Researcher: The target is a bacterial methylmalonyl-CoA epimerase, with this sequence: MIKKINHVGIVVKNIEEALGLYVDILGFKQTEILTSKEDGIKTVMVSLNDVTLELMEPIDPQGGIQKFLESRGEGIHHISLEVDDINQERDSMTSKGIRLIEKKPRYFEGAWVSFVHPNSTRGVLMELIQWA

The starting minibinder is: QLSPALLSFIRALRAAFRRGGSARSFYYLLLFFLWEHDDDGEEDAVIEALERIEEEAEEEGNEENAATARSLYEYLKQLKEENKSEEEEEE

Modeller: Every structure and outcome here comes from computational prediction, not from measurement.

Researcher: What does A12L+R24N+E86N do to the binder?

Modeller: It ranks lower than the starting sequence, with no reliable binding mode. In the parent, binder A12 rests on target Q62, while R24 and E86 form salt bridges with target E54 and R99. Asparagine is uncharged, so losing those pairs is a plausible cause, though no change is tested alone.

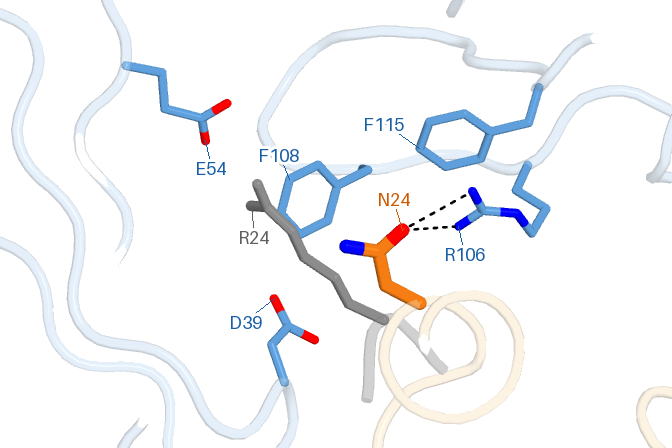
R24N near target D39, E54 and F108, with the old side chain gray, the new one orange and target residues blue. Here and below, any dashes link polar atoms that lie close in one sampled model; the text counts only contacts that most of the models share.

Researcher: And S25A+L79Q?

Modeller: It is predicted to be tolerated, without a gain, so the parent stays. In helix 2, alanine lies against target D39 just as serine does. In helix 4, Q79 only grazes target R99, H117 and N119, and the leucine it replaces is similarly peripheral.

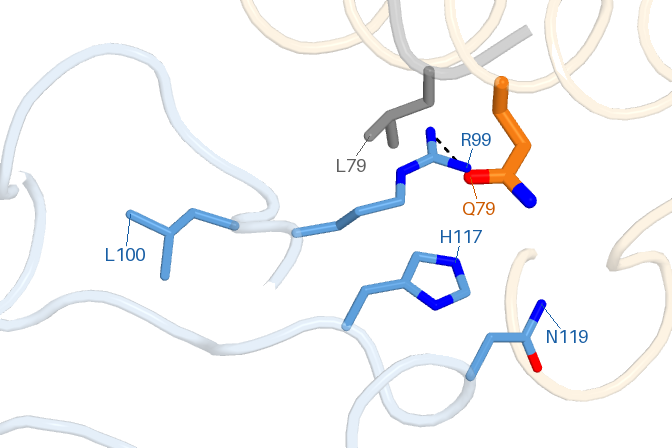
L79Q with target R99, L100, H117 and N119.

Researcher: How about Y27M+F32E?

Modeller: That comes out behind in the prediction, and its placement is uncertain. Both changes remove rings from helix 2. Y27 hydrogen-bonds to target E102 and lies against R106, F108 and F115, while F32 covers target K67, F68 and S71. Either loss could matter.

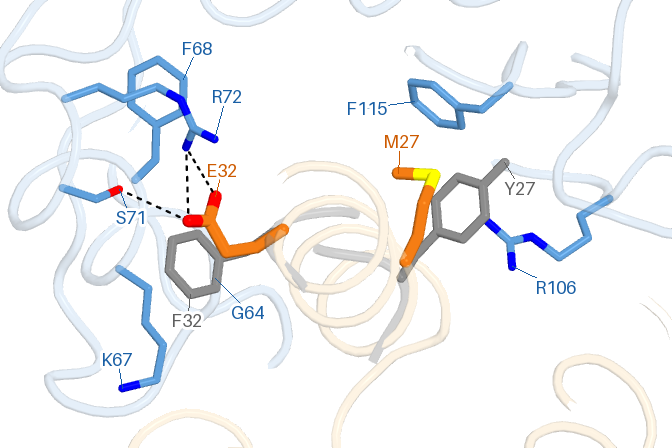
Y27M+F32E with target K67, F68, S71, R106 and F115.

Researcher: What happens with L31D+E82L?

Modeller: The predicted effect is negative, with no dependable complex. Binder L31 sits among target I101, F115 and L125, a greasy patch where a charged aspartate would be costly to bury. That makes it the likelier cause, since E82 only brushes target R99 in this parent.

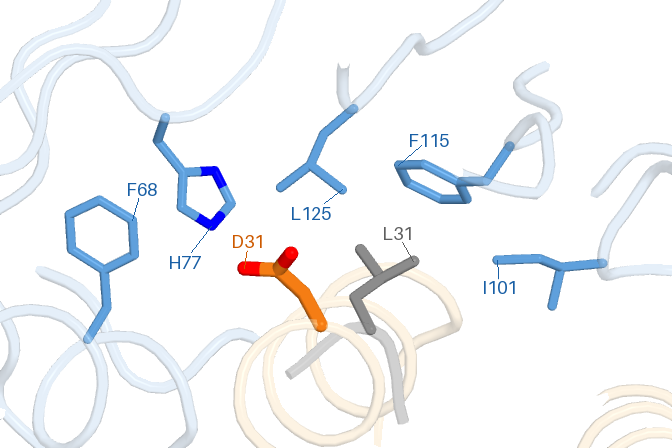
L31D with target I101, F115 and L125.

Researcher: What about G21R+A45V?

Modeller: It ranks level with the parent and is not kept. From the binder's loop, R21 reaches the backbone of target K37, leans on E38 and forms a salt bridge with D60. Arginine suits that acidic rim, yet the added contacts bring no evident benefit. Position 45, in helix 3, has no lasting target contact.

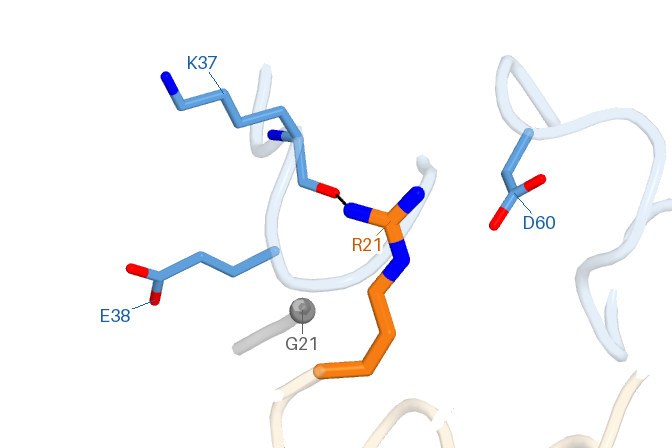
G21R with target K37, E38 and D60.

Researcher: And F32Y+L79E?

Modeller: The predicted effect is neutral, so the parent stands. Y32 keeps the contact with target K67 but loses those with F68 and S71, and E79 just skims target N119. The full set of phenylalanine contacts seems dispensable here.

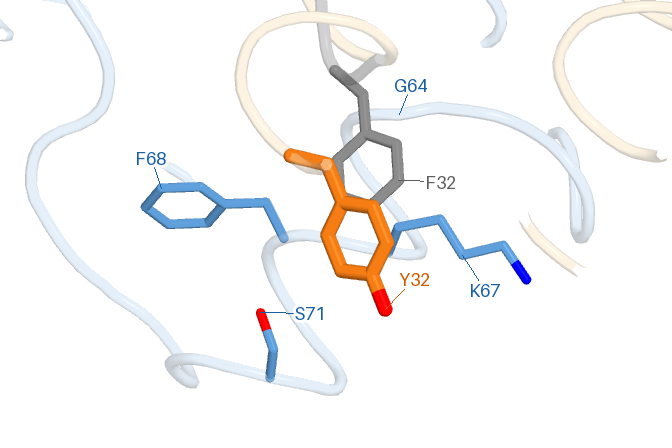
F32Y with target K67, F68 and S71.

Researcher: How does Y28L+L29V+E36D fare?

Modeller: It is expected to reduce affinity, and no convincing arrangement emerges. Binder Y28 normally contacts target I41, G64, I65 and H77, and L29 lies over G63 and G64. E36 bonds to target S71 and R72. All the replacements are shorter and may fall short of their partners.

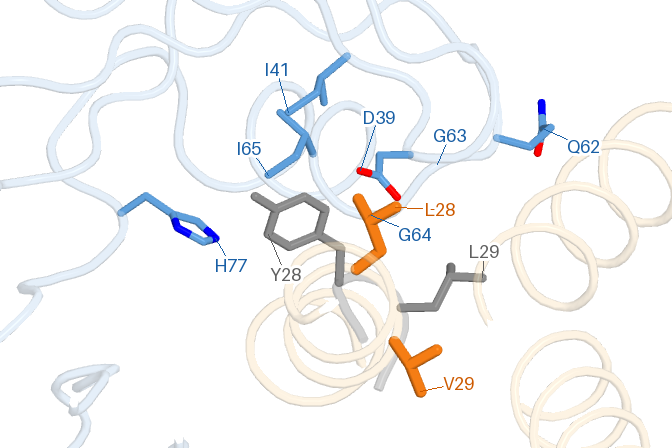
Y28L+L29V with target I41, G63, G64, I65 and H77.

Researcher: What about L29V+L79I?

Modeller: This ranks lower, without a trustworthy binding mode. Since position 79 accepts glutamine and glutamate in other designs, suspicion falls on L29V. Valine may not reach the exposed backbone at target G63 and G64, although both new residues are beta-branched and could strain their helices.

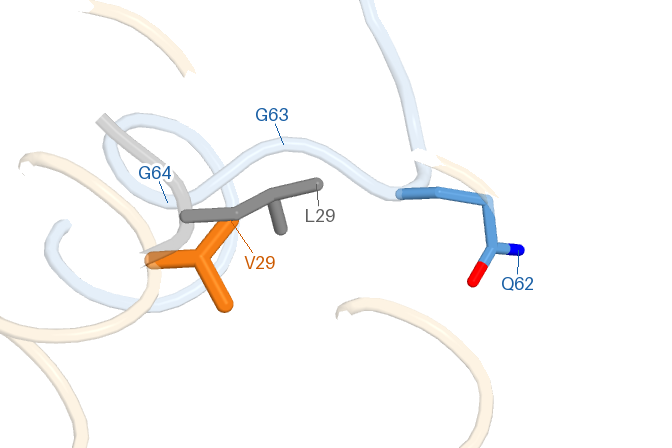
L29V with target Q62, G63 and G64.

Researcher: And Y75T+L79Q?

Modeller: It comes out ahead in the prediction and becomes the parent sequence. Binder position 75 trades packing on target I101 and E102 for a hydrogen bond to R106. Q79 now hydrogen-bonds to target R99 and the backbone of L100 and I101. L79Q gives no gain alongside S25A, so the smaller threonine may be what lets its amide reach this loop.

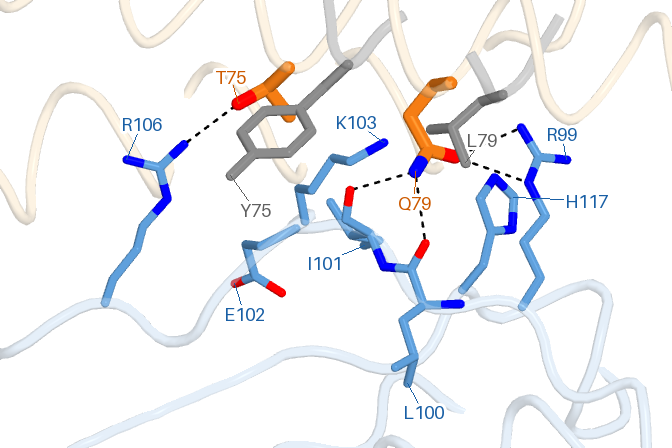
Y75T+L79Q with target R99, L100, I101 and R106.

Researcher: What does G21R+S25A+Y27H do on that background?

Modeller: It is predicted to be advantageous, and all three changes carry forward. R21 bonds to target K37's backbone and pairs with D60, which binder R19 releases. A25 gives up a hydrogen bond to target E38 but stays against D39. H27 preserves the bond to target E102 and the packing on F108 and F115. The first two changes appear in earlier neutral designs, which points toward histidine, but the background differs.

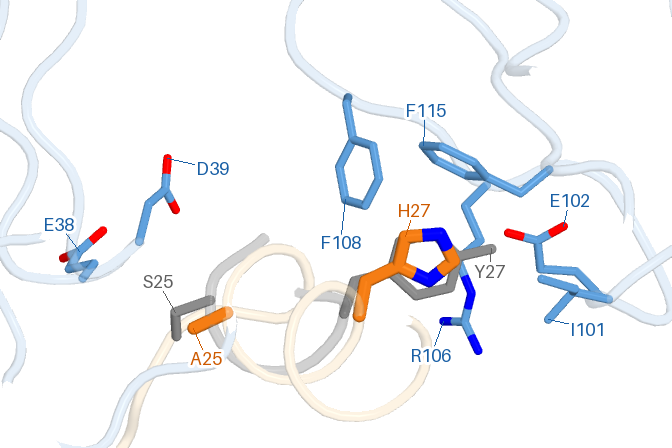
Y27H+S25A with target E38, D39, E102, F108 and F115.

Researcher: How about R24Y+E36D+T75V?

Modeller: It ranks far lower, and the binder's position is unresolved. Tyrosine cannot replace R24's salt bridges to target D39 and E54, and aspartate may be too short for target S71 and R72. T75, which lies against target I101 in this parent, loses its hydroxyl. The charge pairs are my main suspects.

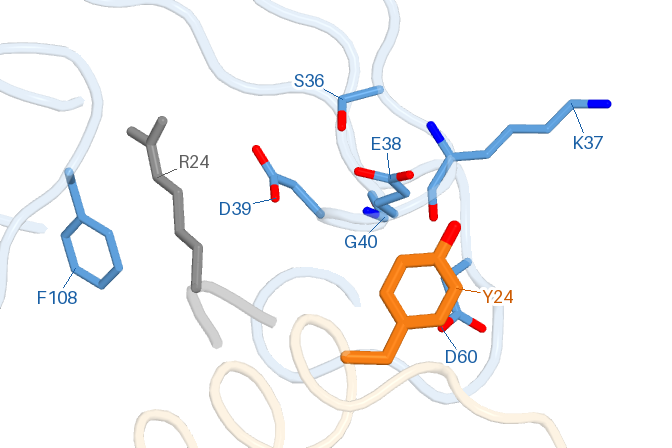
R24Y, laid onto the earlier design's pose, near target E38, D39 and F108.

Researcher: And R11M+F32L?

Modeller: The prediction is strongly negative, with no credible docking. Binder R11, in helix 1, hardly meets target Q62, while F32 covers K67, F68 and S71. Leucine may fit that surface poorly, but the contacts do not explain so large a drop.

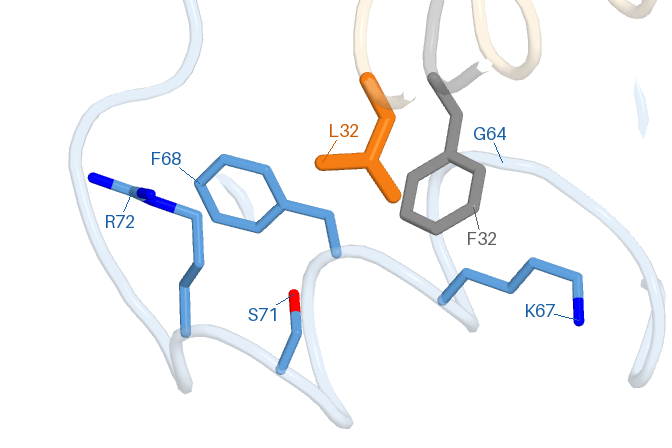
F32L with target K67, F68 and S71.

Researcher: What happens with Y28D+L34V?

Modeller: It is expected to enhance affinity and becomes the new parent. Of tyrosine's target contacts, D28 keeps only I65, while V34 stays on I101 and adds H117. Binder A23 and R24 now reach target F108 and I41, respectively. Perhaps less bulk lets helix 2 settle differently, though neither change is isolated. The large ring at 28 appears unnecessary.

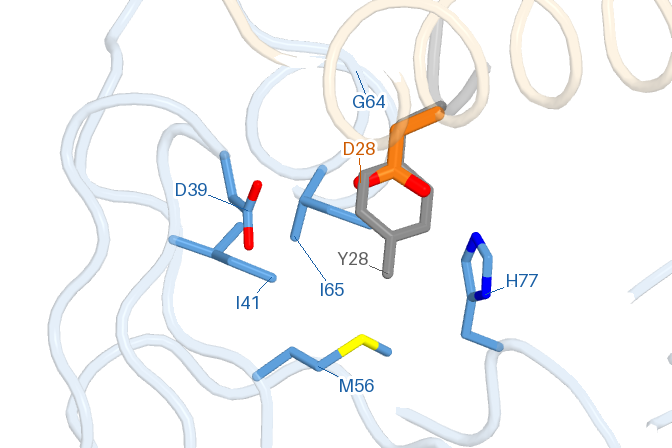
Y28D with target I41, G64, I65 and H77.

Researcher: What about A25F+F32E?

Modeller: It comes out even in the prediction and is not adopted. F25 extends from target D39 to G40, D60 and G63. E32 lies along target G64, K67 and F68 and forms a salt bridge with R72, while binder A23 and H27 lose touch with target F108. Gains and losses may cancel, and position 32 can evidently do without a ring here.

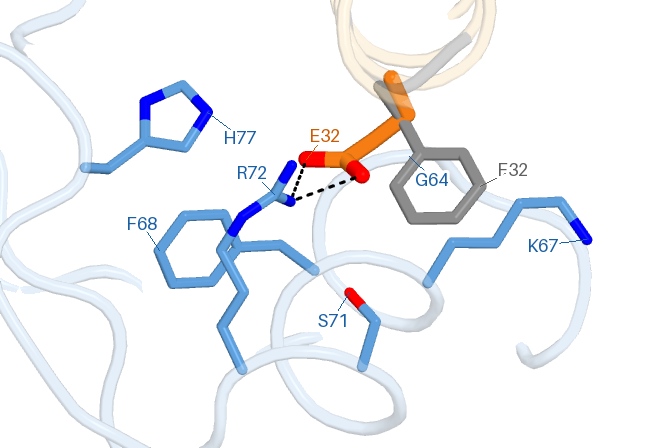
F32E with target G64, K67, F68 and R72.

Researcher: And S22N+A23K+E36R?

Modeller: That is predicted to be very damaging, leaving no reliable complex. Binder S22 holds target E38 and D39 through close hydrogen bonds, and A23 sits against F108, so larger residues may crowd both sites. R36 would also face target R72 with a like charge.

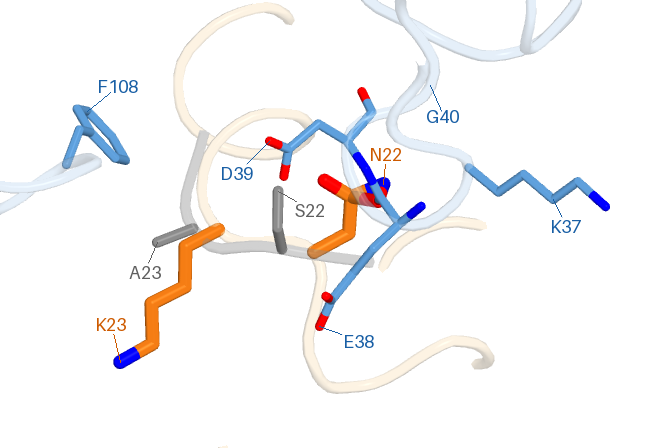
S22N+A23K with target E38, D39 and F108.

Researcher: How does S22N+E82W do?

Modeller: It falls far behind in the prediction. N22 still bonds to target D39 but loses the hydrogen bonds to E38's backbone. W82 exchanges the salt bridge that E82 now makes with target R99 for packing on R99 and L100. Both designs containing S22N drop sharply, suggesting that this loop needs serine's compact fit.

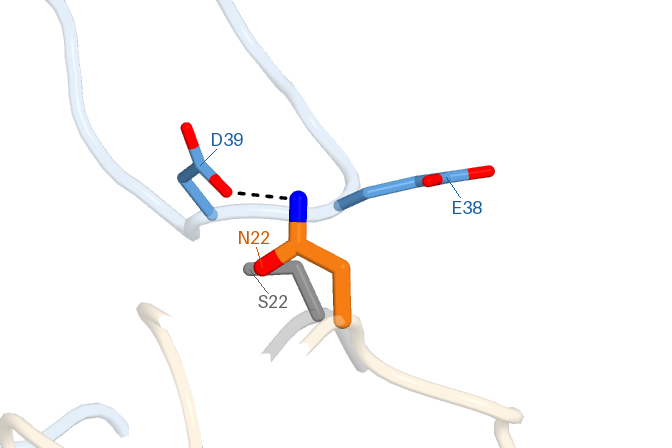
S22N with target E38 and D39.

Researcher: And E82Y+S85A?

Modeller: The predicted effect is positive, and this becomes the parent. Y82 packs against target R99 instead of forming a salt bridge, and aromatic rings often sit well on arginine. A85 has no persistent target contact but may favor the helix, so the credit could be shared. Binder V34 loses its contact with target H117.

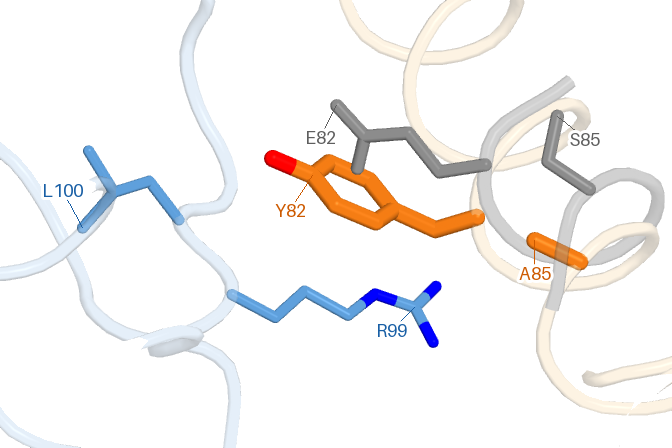
E82Y+S85A with target R99 and L100.

Researcher: What does A12S+F32I do?

Modeller: It ranks lower. S12 adds hydrogen bonds to target K67 and the backbone of Q62, while I32 keeps target K67 and F68 but loses S71. Y32 loses S71 too without a penalty, so that alone is a weak explanation. Both new residues favor helices less, which might contribute.

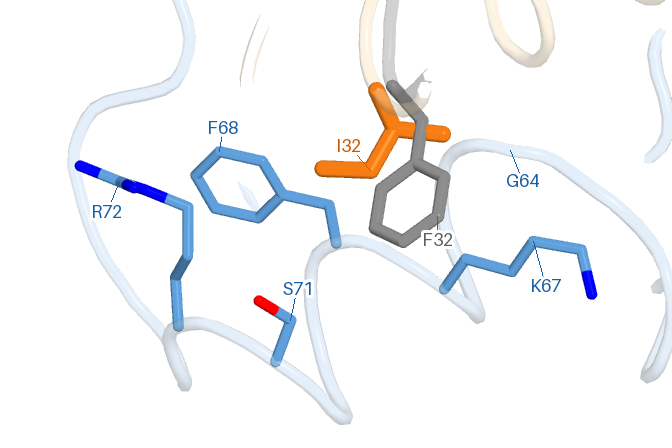
F32I with target K67, F68 and S71.

Researcher: And S8T+H27Q+E74D?

Modeller: It is expected to reduce affinity greatly. Binder positions 8 and 74 remain marginal, near target K67 and K103. Q27 retains target E102 and F115 but loses R106 and F108, and binder S22 loses part of its hold on target E38 and D39. With Y27M also in a lower-ranking design, I infer that position 27 prefers a flat ring.

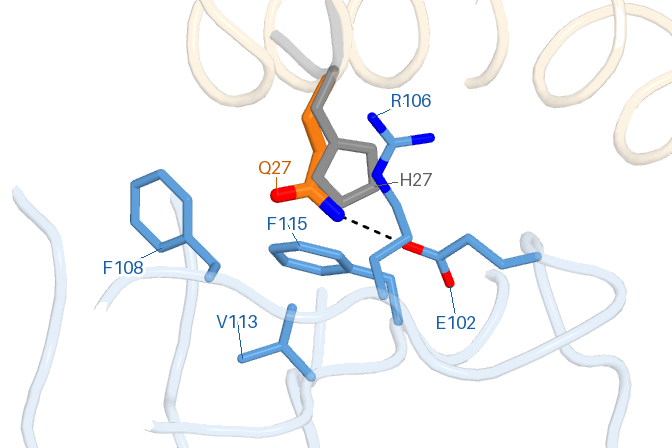
H27Q with target E102, R106, F108 and F115.

Researcher: Which design is best overall?

Modeller: The one completed by E82Y+S85A. It carries G21R+S25A+Y27H+Y28D+L34V+Y75T+L79Q+E82Y+S85A and ranks far higher than the start, with a confidently predicted interface. Its sequence is: QLSPALLSFIRALRAAFRRGRSARAFHDLLLFFVWEHDDDGEEDAVIEALERIEEEAEEEGNEENAATARSLYETLKQQKEYNKAEEEEEE

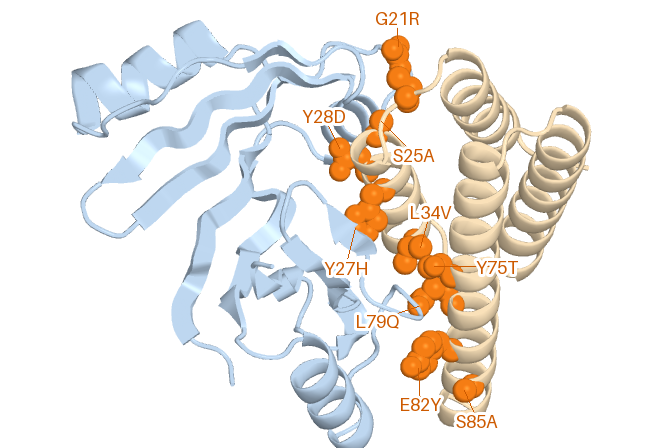
The final complex, with the target pale blue, the binder pale orange and side chains that differ from the start as orange spheres.

Researcher: What does this target want from a binder?

Modeller: The predictions favor a helix with a hydrophobic core and polar anchors, though the evidence comes from combined changes. Binder L31 and W35 cover target F115, L125 and F68, and L29 lies over G63 and G64. Position 27 favors a ring that can hydrogen-bond to target E102. Position 32 depends on context: phenylalanine is retained, and tyrosine and glutamate appear in tolerated designs.

At the edges, the predictions favor binder S22 against target E38 and D39, R21 and R24 opposite target D60 and E54, and E36 opposite target R72. In helix 4, they favor a small residue at 75 together with Q79, which bonds to the target backbone, and Y82 on target R99.

They argue against a charge at 31, valine at 29, asparagine at 22, losing the ring at 27 or the charge at 24, and shortening or reversing the charge of E36. Extra contacts alone do not ensure a better prediction.